Minibinder variants against the BTB domain of Kelch-like protein 38

The target is the BTB domain of Kelch-like protein 38 from Danio rerio.

Target sequence: TDVILCTEDKEIPCHRNVLVSSSPYFRAMFCSNFRESSQARVDLKGIASEVIECVVDYIYTGSITITM

Starting binder sequence: GKETFKIRRKKNGLSIDLSDVKILKKIAKKDPQILLLIFGLDKENLPLEEIPEKIISMSDKEFIKYVKESFEEAKKLK

Predicted structure:
């Protein structure tokens, strides 16, 4: 892994190239923001940890699972 | 209730059909951040609490167009 996505509750180790290839949000973040594009830790303020886990699962597996 | 939704990613983008729209609108009502993080739906930098109202007000066709355009615009940011 080369980046850690940080929420208030959790730290999720990820790969920048995987996040960027599969998520327009992370592509905009890592490609257009020089500070965040170089940091090993990215603080995702205002994003719940269960949301990030769900999104990361989608990015890595290609499927999204949501309990409603 | 426990509901599991499956949305599959294609190699060159995201394919969305009408059955996915109903699921995506339910997600937007409960957890709009998921749609933002996957599809880049915050073109207007709306507060998260305003995103569900915008999505719910769209017809299904408008929603599909909005998501596809947001995804394509995010790809152009490279």
């Amino acid at each position: 892994t080369d980046v850690i996505l940080c929420t208030e509750d959790k730290e999720i180790p990820c790969h920048r190239n995987v996040l960027v290839s599969s998520s327009p949000y992370f592509r905009a973040m890592f490609c257009s923001n020089f500070r965040e594009s170089s940091q090993a830790r990215v603080d995702l303020k205002g994003i719940a940890s269960e949301v990030i886990e769900c999104v990361v699962d989608y990015i890595y597996t290609g499927s999204i699972t949501i309990t409603m | 209730g426990k509901e599991t939704f499956k949305i599959r990613r294609k190699k060159n983008g995201l394919s969305i059909d009408l059955s996915d729209v109903k699921i995506l609108k339910k997600i937007a009502k409960k957890d709009p951040q998921i749609l933002l993080l996957i599809f880049g739906l915050d073109k207007e930098n709306l507060p998260l609490e305003e995103i569900p109202e915008k999505i719910i007000s769209m017809s299904d066709k408008e929603f599909i167009k909005y998501v596809k355009e947001s995804f394509e615009e995010a790809k152009k940011l490279k």

All structures and binding effects described here are computed predictions, not experimental measurements.

1. Alanine 74, which sits in the binder's fourth helix against target Pro24, is changed to tryptophan. The swap is predicted to be neutral, and the starting design remains the parent, the best design so far. The ring still meets only Pro24, which suggests room for bulk but little reward for it.

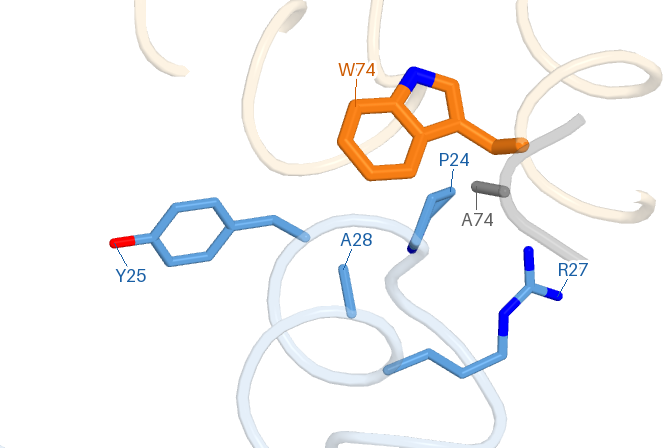
Alanine 74 (gray) to tryptophan (orange), with target Pro24, Tyr25, Arg27 and Ala28 in blue. The close-ups each come from a single predicted structure, whose polar contacts are dashed; the discussion ignores those that don't recur across predictions.

2. Phenylalanine 5 goes to leucine in the first strand, and leucine 36 to isoleucine in the second helix. Phe5 rests on target Met68, while Leu36 grazes target Tyr25. The variant is a better predicted binder and becomes the parent. Leu5 keeps the Met68 contact and adds a backbone hydrogen bond with target Ile66, whereas Ile36 stays peripheral. Better strand pairing may contribute, but neither swap is tested alone.

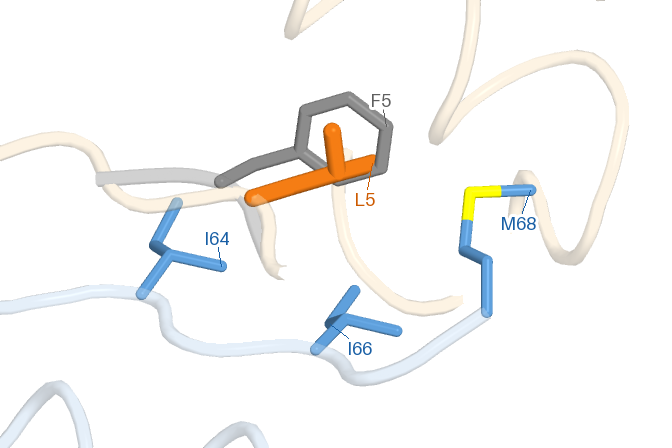
Phenylalanine 5 to leucine, with target Ile64, Ile66 and Met68.

3. Isoleucine 38 goes to tyrosine, and lysine 75 to glutamine. Ile38, in the second helix, nestles among target Val55, Tyr58 and Ile64, and the backbone of Lys75 hydrogen-bonds to target Arg27. The pair is predicted to be strongly deleterious and is dropped. No reliable bound structure emerges. A large polar ring may crowd the hydrophobic patch, although Gln75 could share the blame.

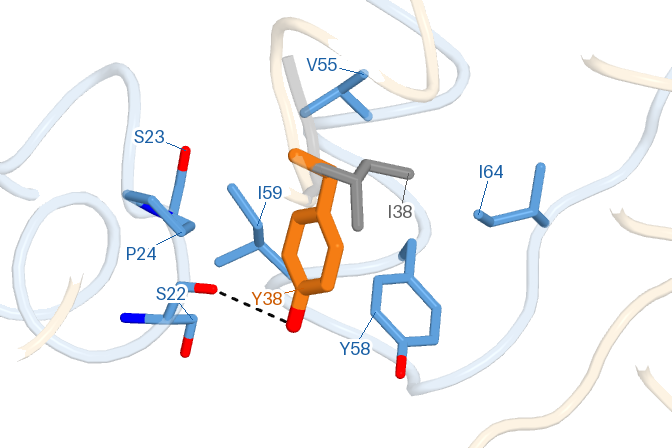
Isoleucine 38 to tyrosine, with target Ser23, Val55, Tyr58 and Ile64.

4. Leucine 77, lying against target Ala28 from the fourth helix, is changed to tyrosine. This is predicted to be harmless, and the parent stands. Tyr77 finds no lasting partner, so the Ala28 contact seems dispensable.

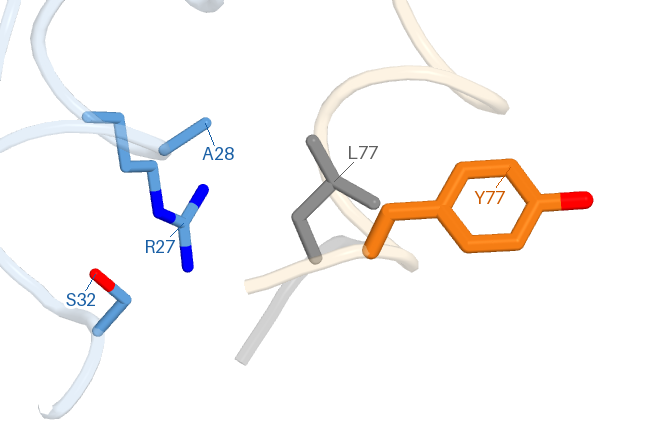
Leucine 77 to tyrosine, with target Arg27, Ala28 and Ser32.

5. Lysine 2 goes to leucine, and lysine 30 to arginine. Lys2, in the N-terminal loop, touches target Thr67. Lys30, in the first helix, lies across target Ile66 and Met68 and hydrogen-bonds to the Thr67 backbone. The pair is predicted to be neutral and is not kept. Both new residues repeat the old contacts, and arginine, like lysine, offers a long chain tipped with hydrogen-bond donors.

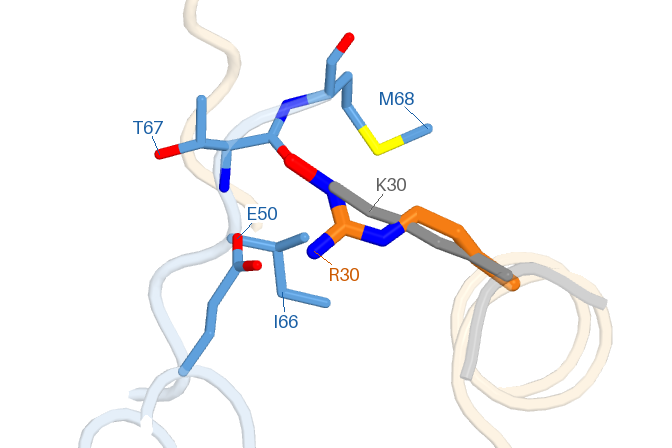
Lysine 30 to arginine, with target Ile66, Thr67 and Met68.

6. Leucine 5, which touches target Met68 and pairs through its backbone with target Ile66, is changed to tyrosine. The predicted effect is neutral, so leucine stays. Tyr5 pairs with target Ile64 instead, and binder Glu3 takes over Ile66. The strand apparently can slide by two residues at little cost.

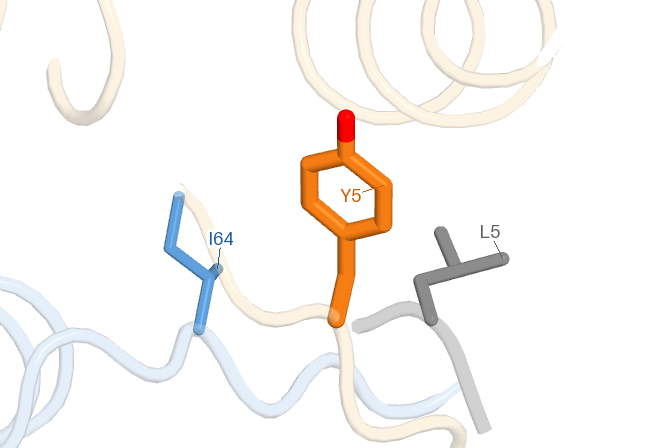
Leucine 5 to tyrosine near target Ile64, with the old binder laid onto the new pose.

7. Isoleucine 34, which presses on target Cys54 and Val55 from the second helix, is changed to histidine. The result is a far poorer predicted binder and is discarded. The complex cannot be modelled with confidence, but the likely problem is a polar ring on a surface that suits an aliphatic side chain.

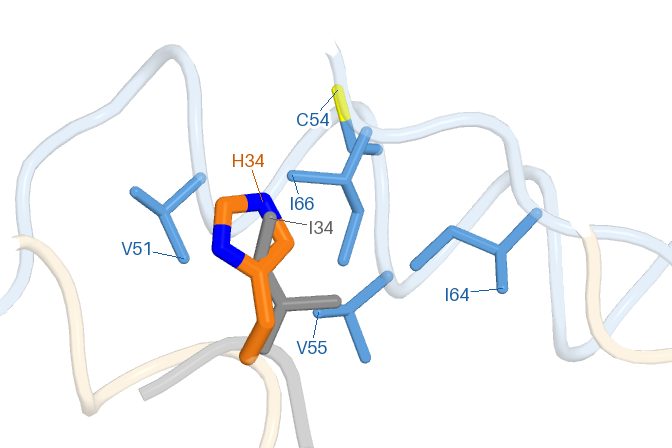
Isoleucine 34 to histidine, with target Val51, Cys54, Val55, Ile64 and Ile66.

8. Arginine 8 goes to lysine, and lysine 78 to glutamine. Arg8, in the first strand, skims target Gly62 and Ser63, and the C-terminal Lys78 brushes target Cys31 and Ser32. Together they are predicted to be neutral, leaving the parent unchanged. Gln78 hydrogen-bonds to target Arg27 and the Pro24 backbone and touches Ala28, which binder Leu77 releases. Bonds from a chain end may be too exposed to add much.

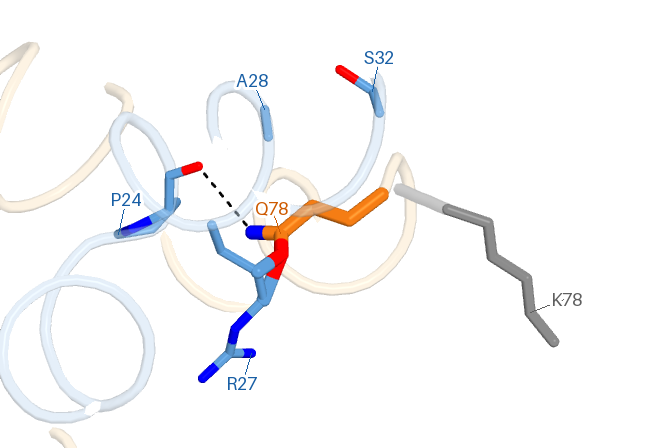
Lysine 78 to glutamine, with target Pro24, Arg27, Ala28 and Ser32.

9. Isoleucine 7 goes to tryptophan, and lysine 76 to methionine. Ile7, in the first strand, pairs backbone to backbone with target Ile64, while Lys76, in the fourth helix, has no consistent partner on the target. The combination is predicted to be beneficial, and both swaps carry forward. Trp7 lies against target Tyr58 and Ile64, and binder Ile27 and Ile34 also reach Ile64. Met76 stays off the interface. The added packing could help, but this variant cannot separate the two swaps.

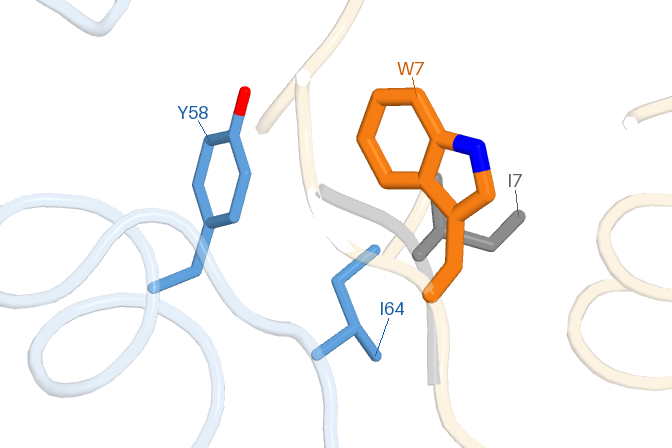
Isoleucine 7 to tryptophan, with target Tyr58 and Ile64.

10. Threonine 4, a strand residue in only light contact with target Thr65, Ile66 and Thr67, is changed to isoleucine. The swap is predicted to be helpful and joins the parent. Ile4 is just as peripheral, and although binder Glu3 now leans on target Met68, the contacts do not clearly explain the gain.

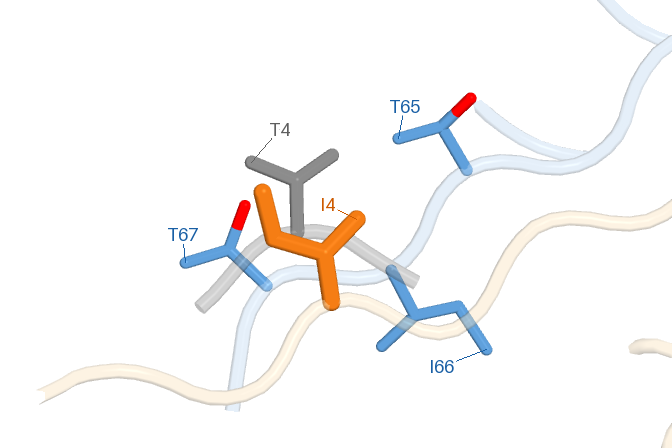
Threonine 4 to isoleucine, with target Thr65, Ile66 and Thr67.

11. Glutamine 33 goes to valine, and alanine 74 to glutamine. Gln33, in the second helix, grazes target Gly46, Ile47 and Val51. Ala74 touches target Pro24 and Arg27, and its backbone hydrogen-bonds to the latter. This variant is a poorer predicted binder and is set aside. Val33 settles on Val51, but Gln74 loses both links to Arg27, which now touches binder Lys75. Either swap could be responsible, though size alone is an unlikely cause at position 74, where tryptophan is tolerated.

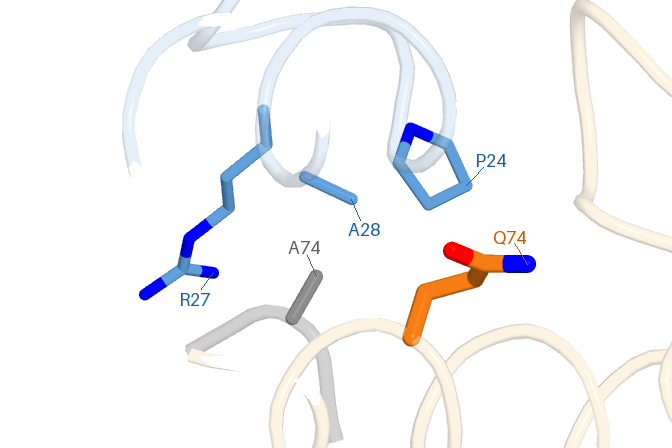
Alanine 74 to glutamine, with target Pro24, Arg27 and Ala28.

12. Serine 15 goes to proline, and lysine 78 to glutamine. Ser15 is in a loop off the interface, and Lys78 only brushes target Cys31. A better predicted binder results and becomes the parent. Neither new residue holds a target contact, but binder Ile36 now meets target Tyr25, and binder Leu77 meets Cys31. Since Gln78 is part of a neutral pair in variant 8, loop stiffening by proline is a plausible but unproven cause.

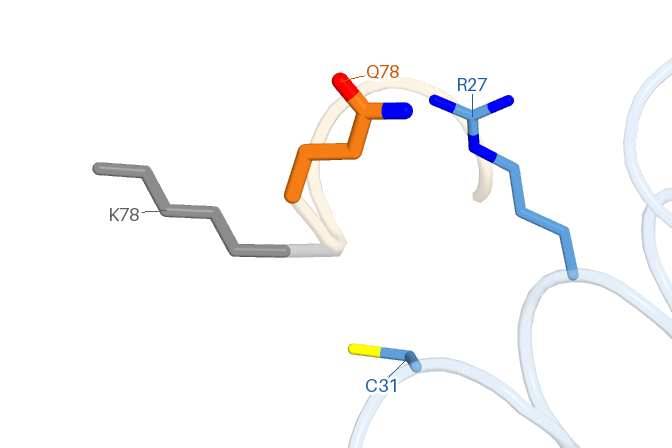
Lysine 78 to glutamine, with target Arg27 and Cys31.

13. Glutamate 3 goes to lysine, and phenylalanine 71 to tyrosine. Glu3 leans on target Met68 and pairs with its backbone, and Phe71, in the fourth helix, covers target Pro24. The swaps are predicted to be harmful together, and neither is kept. Lys3 retains only the backbone bond, while Tyr71 stays on Pro24. Elsewhere, binder Ile36 leaves target Tyr25, and binder Ala74 loses its bond to target Arg27. These losses may outweigh new contacts by binder Gln33 and Ile34.

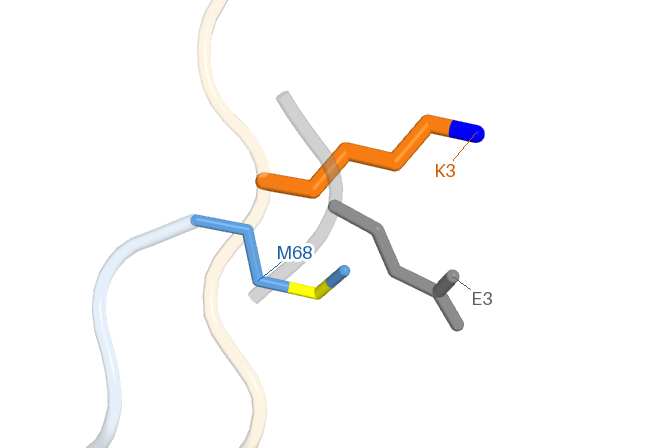
Glutamate 3 to lysine, with target Met68.

14. Serine 70, in the fourth helix and just within reach of target Pro24, is changed to valine. The swap is predicted to be deleterious, so serine stays. Val70 makes fuller contact with Pro24, and binder Leu77 reaches target Arg27, so the contacts do not account for the loss. Valine's branched side chain may suit this helix poorly.

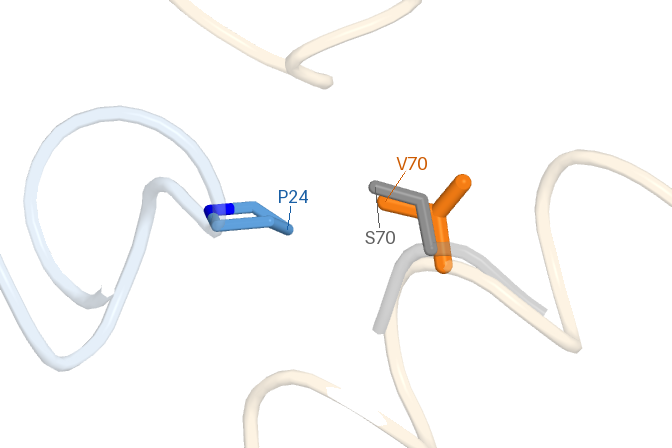
Serine 70 to valine, with target Pro24.

15. Leucine 37 goes to tryptophan, and isoleucine 38 to tyrosine. Leu37 contacts target Tyr25, Ile47 and Val55, Ile38 contacts target Val55, Tyr58 and Ile64, and both backbones hydrogen-bond to target Ser23. The variant is a much poorer predicted binder and is dropped. Trp37 loses Val55 and its Ser23 bond, while Tyr38 leaves Ile64 and spreads toward target Ser22 and Ile59. Despite the new contacts, the rings probably fit badly here. Both variants with Tyr38 fare far worse, although neither isolates it.

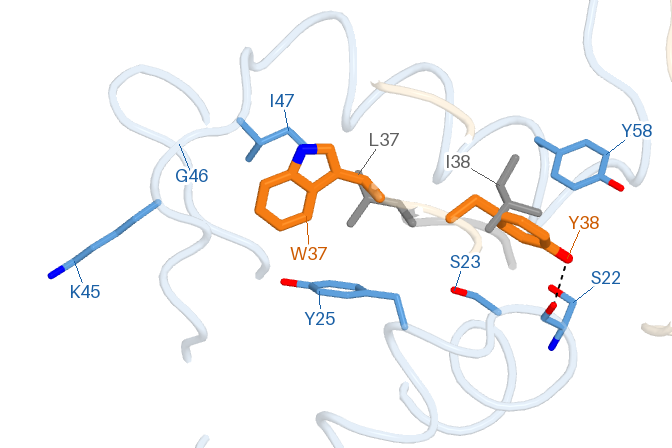
Leucine 37 to tryptophan and isoleucine 38 to tyrosine, with target Ser22, Ser23, Tyr25, Ile47 and Tyr58.

16. Tryptophan 7, lying against target Tyr58 and Ile64, is changed back to isoleucine. The reversal is predicted to be beneficial and is kept. Ile7 gives up Tyr58 but retains both the packing and the backbone bond with Ile64, so the contacts offer no clear reason. The gain in variant 9 may have come from Met76, or later swaps may have altered what position 7 prefers.

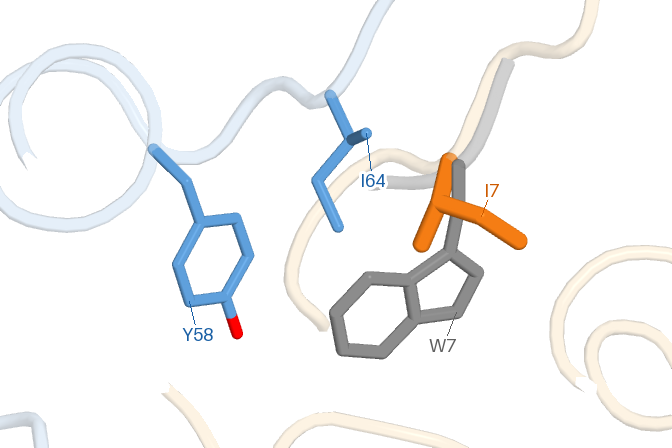
Tryptophan 7 to isoleucine, with target Tyr58 and Ile64.

Variant 16 is the best design overall, a far better predicted binder than the start, with a confidently modelled interface. It differs from the start by carrying Ile4, Leu5, Pro15, Ile36, Met76 and Gln78.

Final binder sequence: GKEILKIRRKKNGLPIDLSDVKILKKIAKKDPQILILIFGLDKENLPLEEIPEKIISMSDKEFIKYVKESFEEAKMLQ

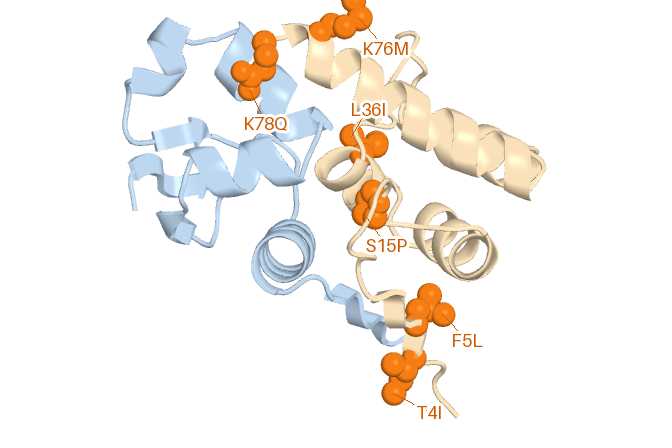
The final complex, with the target pale blue, the binder pale orange and the side chains that differ from the start as orange spheres.

Above all, the predictions favor medium-sized aliphatic side chains at binder positions 34, 37 and 38, facing the hydrophobic surface formed by target Tyr25, Ile47, Cys54, Val55, Tyr58, Ile64 and Ile66. They also favor an extended segment whose backbone, at binder positions 3, 5, 7 and 9, pairs with target Met68, Ile66, Ile64 and Gly62. Here isoleucine is preferred at 4 and, in the final context, at 7, while leucine or tyrosine serves at 5. Nearby, lysine or arginine suits binder position 30. On the other flank, binder Phe71 and Ala74 cover target Pro24, with serine preferred over valine at 70.

The predictions argue most strongly against histidine at 34 and, from paired swaps, large aromatic rings at 37 and 38. Added contacts alone are a poor guide, since several predicted gains come with swaps at the edge of the interface or outside it.